Q: An arginine on one of the target's helices stands out at this site, between a hydrophobic patch and a glutamate. The target is an HTH cro/C1-type domain-containing protein, and the binder is a nanobody.

The target sequence is: MAKKILDPIHPGEILMEEFLKPMGISQYRLAKDINVPARRINEIVQGKRSVTPDTALRLSRFFGLSERFWINLQARYDLEIEKDRLKNRLDEEVHVYTSAM

The starting nanobody is: ELQLVESGGGLVQAGGSLTVSCAASGFGNVILGMGWSRQAPGKERELVAGIRASGRTGYADTVKGRFTISRDNAKNTLYLQMNSLKPEDTAMYYCARDDVPRYSGEPYDYWGQGTQVTVSG

Folding the sequences together gives this model.
Amino acid sequence: MAKKILDPIHPGEILMEEFLKPMGISQYRLAKDINVPARRINEIVQGKRSVTPDTALRLSRFFGLSERFWINLQARYDLEIEKDRLKNRLDEEVHVYTSAM
Amino acid sequence: ELQLVESGGGLVQAGGSLTVSCAASGFGNVILGMGWSRQAPGKERELVAGIRASGRTGYADTVKGRFTISRDNAKNTLYLQMNSLKPEDTAMYYCARDDVPRYSGEPYDYWGQGTQVTVSG
């Protein structure tokens, strides 16, 4: 099992580093154009707030992306965080379903 | 089709230095992160170093203090500077990129074909 060398990437980091910064779009302008509170965008960028389905759809539409883009990033982040929390408990506590022949 | 092309591998004496690089054409994808993995004969591939769009880096314990990852955004090129090389660093070195295509929204890992680094002595 490969050892992790970086913590899981929050969708807010992608929003800031791959979209807002290169495109020269402020958090305030983004919030205004997608009609959400500016604090919500700020907290997402800081990694303090999850991207909900409502926000994910608004972001995907604004940037011309697949409607699944942001929700898939959030789901991946949530899974990676939870896998870190669970450590080896999945192997210890969960039985894999097998069908009887 | 997206391809990652590594270069700069070669034969080097123990204690020496070498820089490997990776050129990429990632048009249309959003880059979540980049990194270097290596695989020695008979061993599993292992992550060696990673870098994020924020510039944050991470290293495997076996290379900390000896290897430095960097990227040149203008040239779309990823580098790995390897110092104080040891025979156990001998491996095929692969550039790795974790991307999300804009239209699918499905994260995908891309790997190069590799560049061989051989450390003698």

How do they meet?

A: The structures are computed, and each mutation's effect is inferred from a predicted interface, so nothing here is measured. Numbering runs sequentially along each chain, without an antibody scheme.

That arginine, target Arg76, forms a salt bridge with Asp98 in the binder's CDR3 loop. In CDR1, Val30 and Leu32 cover target Ile14, Phe19, Phe69 and Leu73. In CDR2, Arg52 pairs with target Asp7 and Glu13. Each variant is built on and compared with the best design so far, called the template.

Q: What does Ala53Pro + Tyr103Ser do?

A: It is predicted to strengthen binding and becomes the template. In CDR2, alanine only grazes target Glu17 and Glu18, whereas proline rests against both and against Ile9. Binder Arg52 and Ser54 also gain contacts with target Glu13. CDR3 position 103 stays marginal, so proline seems the likelier contributor, though neither mutation is isolated.

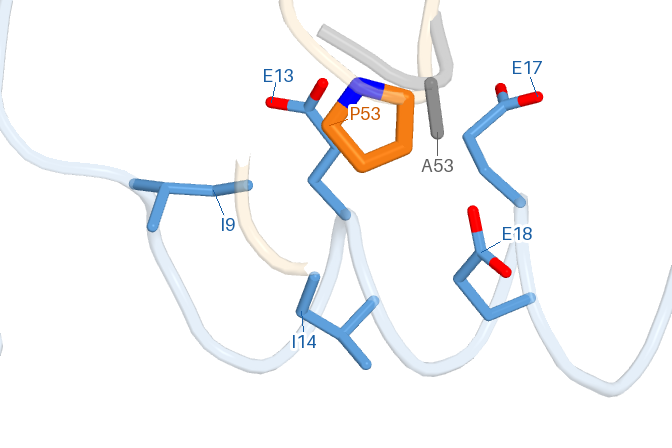
Ala53Pro beside target Ile9, Glu17 and Glu18, with the old side chain gray, the new one orange and target residues blue. Dashes in these pictures mark polar contacts in a single prediction; the discussion ignores those that don't recur across predictions.

Q: And Gly35Phe + Gly50Ile + Ile51Ala?

A: Computed binding is about unchanged, so the template stays. Ile50 in CDR2 settles against target Ile5 and Leu6, which glycine hardly reaches. Ala51 loses a faint touch on target Leu6, and CDR1 position 35 makes no lasting contact either way.

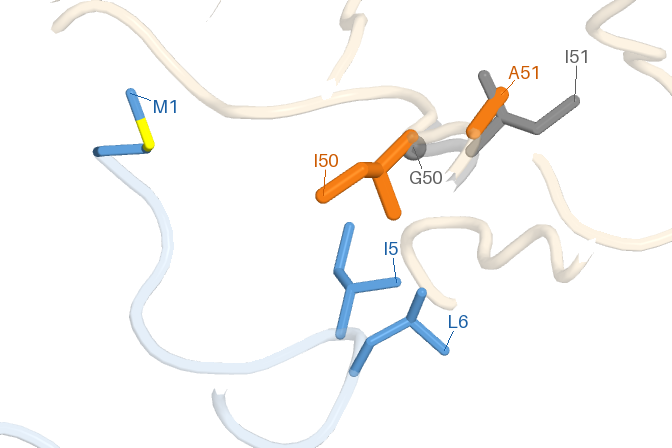
Gly50Ile + Ile51Ala near target Ile5 and Leu6.

Q: What about Gly58Asp + Ser104Phe?

A: The calculation strongly disfavors it and finds no reliable bound arrangement. In the template, CDR2 Gly58 lies near target Ile5 and Leu6, and CDR3 Ser104 makes a backbone hydrogen bond to target Ser66. Either replacement could be responsible.

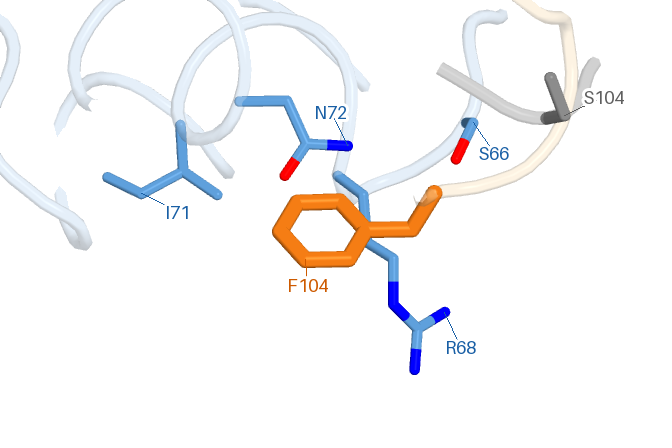
Ser104Phe laid onto the template's pose, near target Ser66, Arg68 and Asn72.

Q: How does Ser54Lys + Glu106Ile fare?

A: Predicted affinity is much lower. Lysine keeps the backbone hydrogen bond to target Glu13 but loses the one from serine's hydroxyl. In CDR3, isoleucine cannot replace glutamate's hydrogen bond to target Asn72. The binder shifts, and its Val30 and Val100 come away from target Phe69.

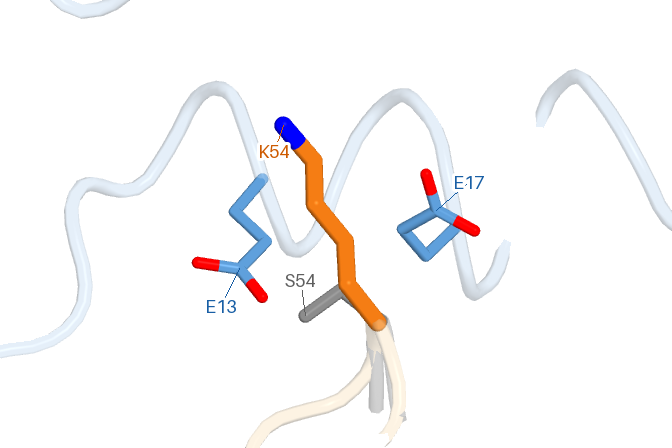
Ser54Lys beside target Glu13 and Glu17.

Q: What happens with Arg52Thr + Asp98Glu + Pro101Gly?

A: Computed binding goes down. Thr52 hydrogen-bonds to target Glu13 but lacks arginine's salt bridges. Glu98 still pairs with target Arg76, while Gly101 gives up a light touch on target Phe69. The pose moves, detaching binder Arg102 from target Leu65 and Ser66. Lost charge pairing is one plausible cause.

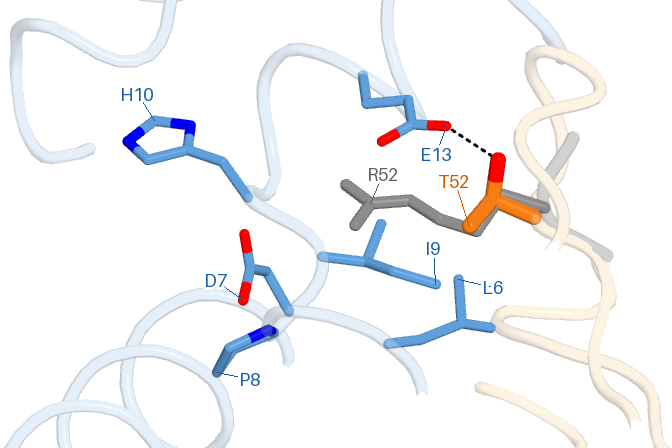
Arg52Thr among target Leu6, Asp7, Ile9 and Glu13.

Q: And Pro53Lys + Ser104Glu?

A: This pair is expected to hurt binding. Lys53 gains a salt bridge with target Glu18 but gives up proline's fit against Ile9 and Glu17, and neighboring binder residues lose some contact with target Glu13. Position 104 also loses its backbone bond to target Ser66. The new charge pair apparently cannot cover those losses.

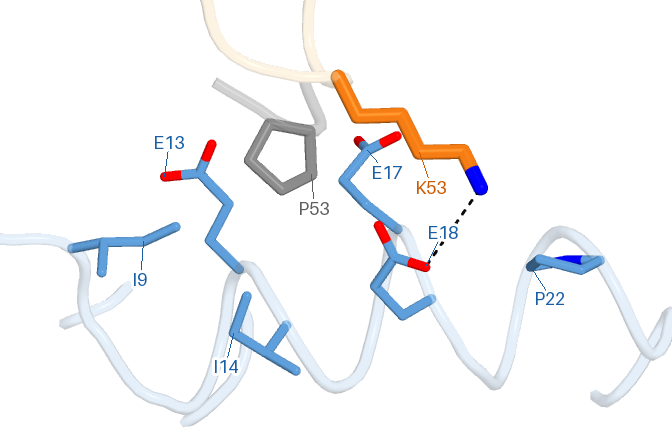
Pro53Lys near target Ile9, Glu17 and Glu18.

Q: What does Ser103Arg do alone?

A: It is predicted to weaken binding sharply, leaving no dependable pose. Serine only brushes target Ser66, so its contacts do not explain this. The starting design accommodates tyrosine here, which suggests that charge may matter more than bulk.

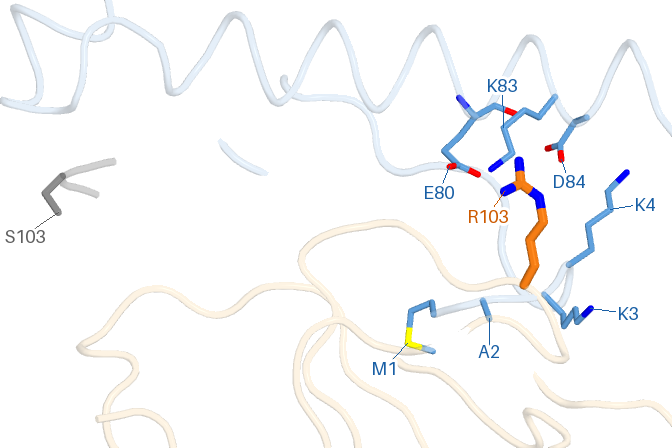
Ser103Arg laid onto the template's pose, with target Lys3, Lys4, Glu80 and Lys83.

Q: And Pro107Phe?

A: Predicted affinity is higher, and the mutation joins the template. Proline at this CDR3 position leans on target Arg76 alone, while phenylalanine also reaches Asn72 and Leu73. The broad ring probably covers more of the helix's nonpolar surface, and as the only mutation it takes the credit.

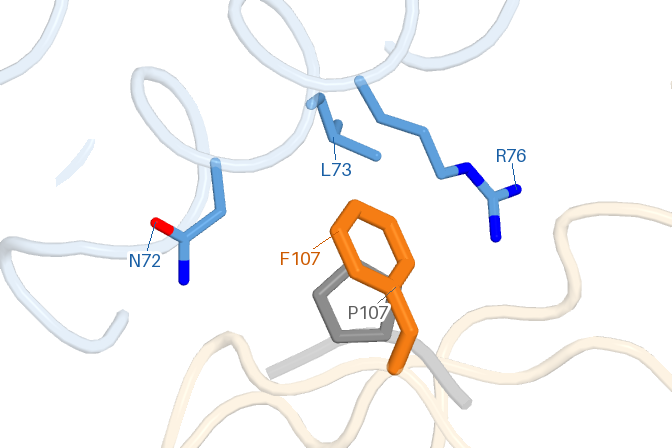
Pro107Phe beside target Asn72, Leu73 and Arg76.

Q: What comes of Ser54Arg + Thr57Asn?

A: Computed binding goes down steeply. Arg54 trades serine's side-chain hydrogen bond to target Glu13 for a salt bridge with Glu17, while position 57 still skims target Leu6. The binder shifts, losing CDR1 contacts with target Phe69 and Leu73. As with lysine, a long side chain at 54 may displace it, though both cases include a second mutation.

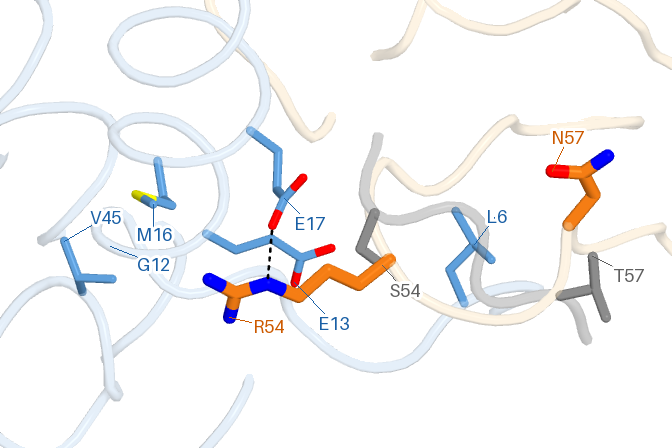
Ser54Arg + Thr57Asn near target Leu6, Glu13 and Glu17.

Q: How about Gly58Asn + Gly105Tyr?

A: It is heavily disfavored by the calculation, despite added contacts. Asn58 lies against target Ile5 and Leu6, and Tyr105 in CDR3 hydrogen-bonds to target Arg68. However, binder Arg52 loses its salt bridge to target Asp7, and binder Ser104 its bond to target Ser66. Either glycine may allow a loop shape that larger residues disturb.

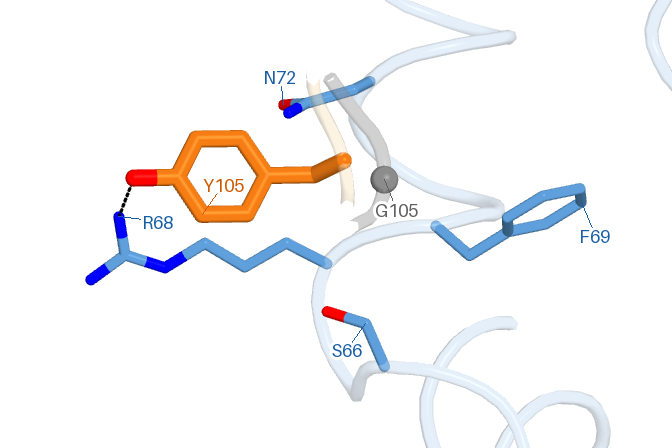
Gly105Tyr near target Ser66, Arg68 and Asn72.

Q: What does Gly33Leu + Pro101Trp do?

A: It is expected to help binding, and both mutations enter the template. Leu33 in CDR1 gains only a glancing contact with target Leu6, and Trp101 in CDR3 grazes target Phe69 as proline does. The contacts leave this gain unexplained.

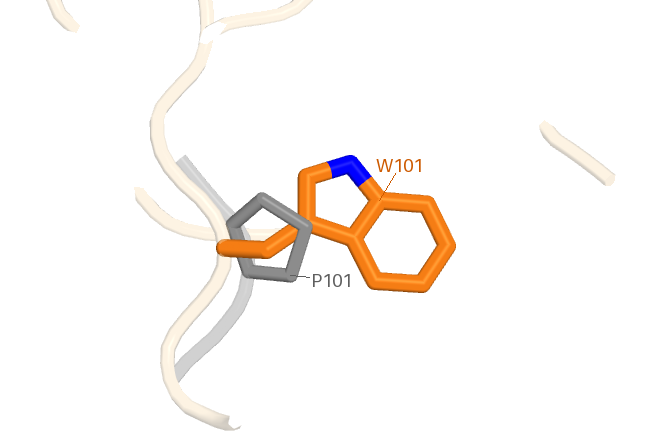
Pro101Trp, with no target residue close enough to be drawn.

Q: And Arg56Phe + Gly58Glu?

A: Predicted affinity is far lower, and the binder cannot be placed with confidence. Phenylalanine removes the charge that pairs with target Asp7, while glutamate puts an acid near the nonpolar target Ile5 and Leu6. Either CDR2 change could be costly.

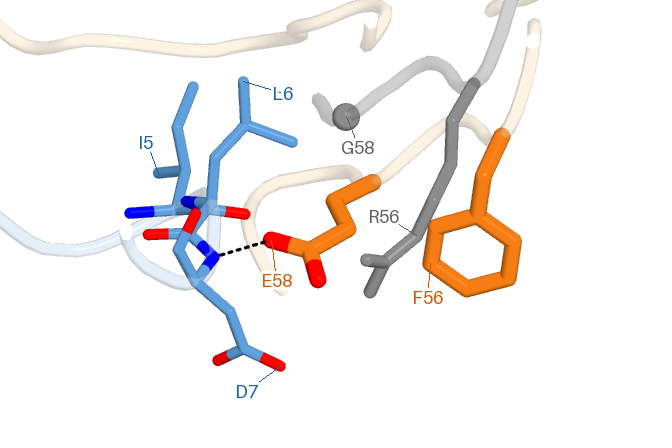
Arg56Phe + Gly58Glu with target Ile5, Leu6 and Asp7.

Q: What about Leu32Phe + Gly58Ser?

A: This variant is predicted to weaken binding greatly. Phe32 keeps target Ile14 but exchanges Leu73 for Glu18, and Ser58 hardly reaches target Ile5. Both salt bridges to target Asp7 disappear. Even a small replacement for binder Gly58 thus accompanies a large loss, though phenylalanine may share the blame.

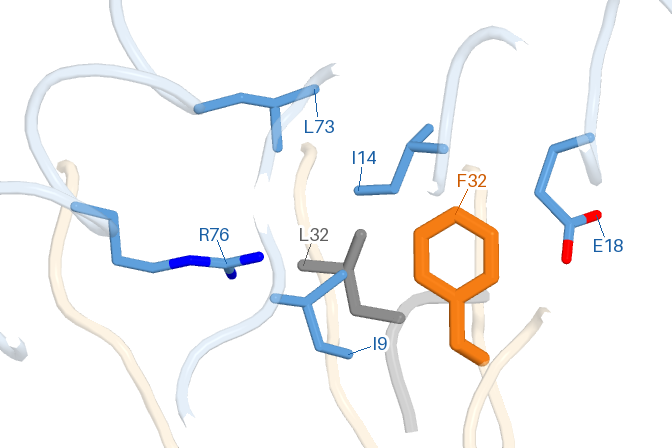
Leu32Phe among target Ile14, Glu18 and Leu73.

Q: How does Arg52Thr + Arg56Asp + Asp98Leu fare?

A: Computed binding goes down a long way. Thr52 still touches target Leu6 and Ile9, and Leu98 rests on target Arg76, but Asp56 makes almost no contact. These positions lose all their salt bridges, to target Asp7, Glu13 and Arg76, which suggests that matching charges matter here.

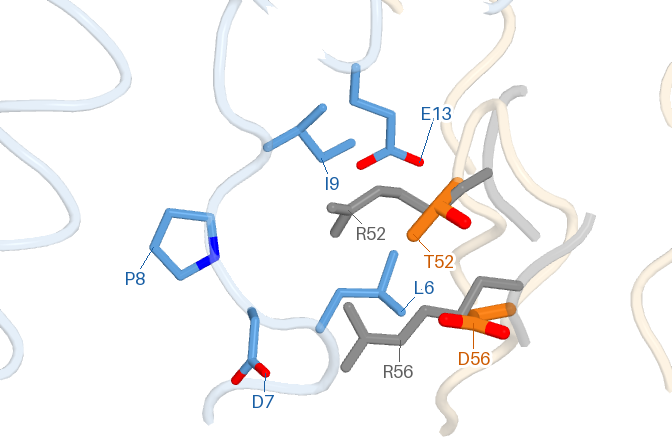
Arg52Thr + Arg56Asp near target Leu6, Asp7 and Glu13.

Q: And Tyr59Leu + Arg102Tyr?

A: The calculation disfavors it. Tyr102 in CDR3 keeps arginine's contacts with target Leu65 and Ser66 and adds Phe19. CDR2 position 59 stays at the fringe of target Ile5. Nothing in these contacts accounts for the decline.

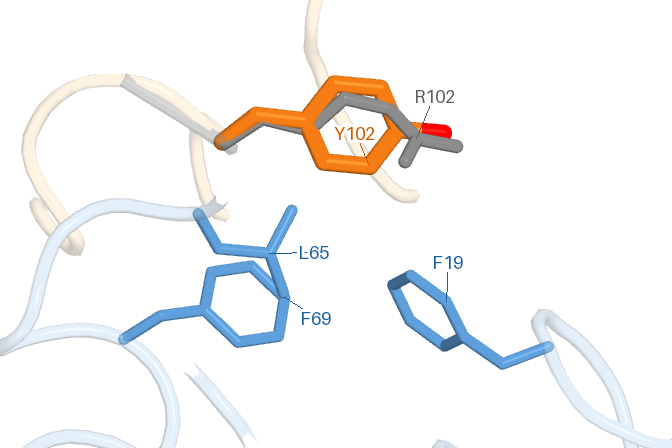
Arg102Tyr beside target Phe19, Leu65 and Phe69.

Q: What happens with Leu32Tyr + Asp98Glu + Asp109Thr?

A: Computed binding goes up, making this the template. Tyr32 retains target Ile14 and Leu73, adds Ile9 and Arg76, and hydrogen-bonds to that arginine. Glu98 preserves the salt bridge to it, and CDR3 position 109 makes no stable contact. Binder Arg52 loses its salt bridge to target Asp7 but gains a bond to Pro8's backbone. Tyrosine's ring and hydroxyl plausibly suit a hydrophobic patch with a charged edge, though its share is not isolated.

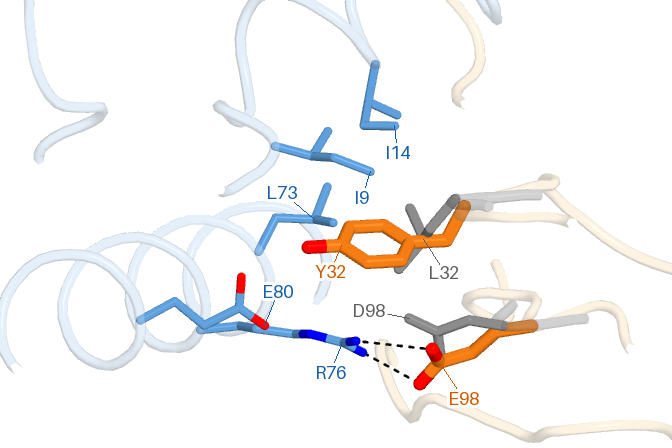
Leu32Tyr + Asp98Glu near target Ile9, Ile14, Leu73 and Arg76.

Q: And Ser54Asn?

A: Predicted affinity is about the same, so serine stays. Asparagine keeps both hydrogen bonds to target Glu13 and adds contact with Glu17. A short polar side chain appears sufficient here.

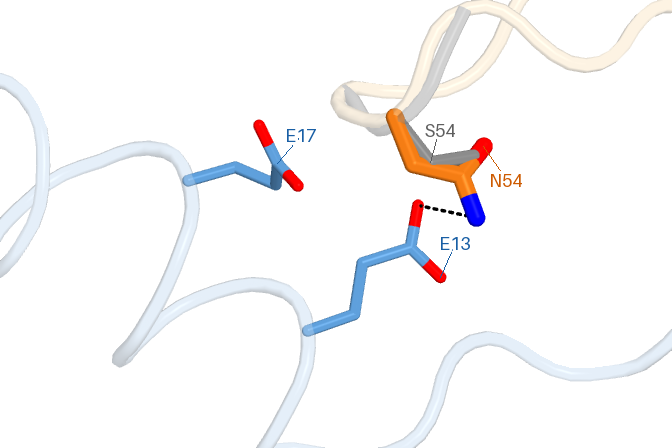
Ser54Asn beside target Glu13 and Glu17.

Q: Which design comes out best overall?

A: It carries Leu32Tyr + Gly33Leu + Ala53Pro + Asp98Glu + Pro101Trp + Tyr103Ser + Pro107Phe + Asp109Thr. Its predicted binding is far stronger than the starting design's, and its interface is modelled with confidence.

Its sequence is: ELQLVESGGGLVQAGGSLTVSCAASGFGNVIYLMGWSRQAPGKERELVAGIRPSGRTGYADTVKGRFTISRDNAKNTLYLQMNSLKPEDTAMYYCAREDVWRSSGEFYTYWGQGTQVTVSG

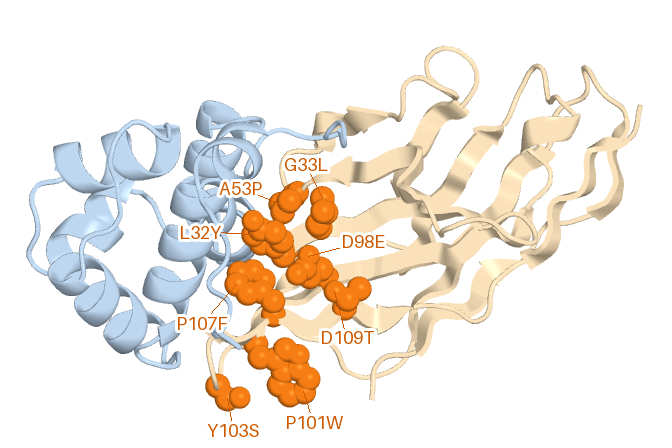
The final complex, with the target pale blue, the binder pale orange and side chains that differ from the start as orange spheres.

Q: What does this target want from a binder?

A: The predictions favor surrounding target Arg76 with an acid at binder position 98 and rings that also reach target Leu73. Binder Phe107 has the cleanest support, while Tyr32 is favored as part of a group. Binder Val30 and Val100 supply nonpolar cover for target Phe69, and the CDR3 backbone at 102, 104 and 105 hydrogen-bonds to target Ser66 and Asn72.

Facing target Glu13, Glu17 and Glu18, the calculation prefers a binder with arginine at 52, compact proline at 53 and a short hydrogen-bonding residue, serine or asparagine, at 54.

The predictions argue against arginine at binder position 103. Less certainly, because the mutations come in combination, they also disfavor replacing Gly58 or Ser104, putting long basic residues at 53 or 54, and removing the CDR2 arginines. An added contact often fails to raise predicted affinity when existing ones are lost with it.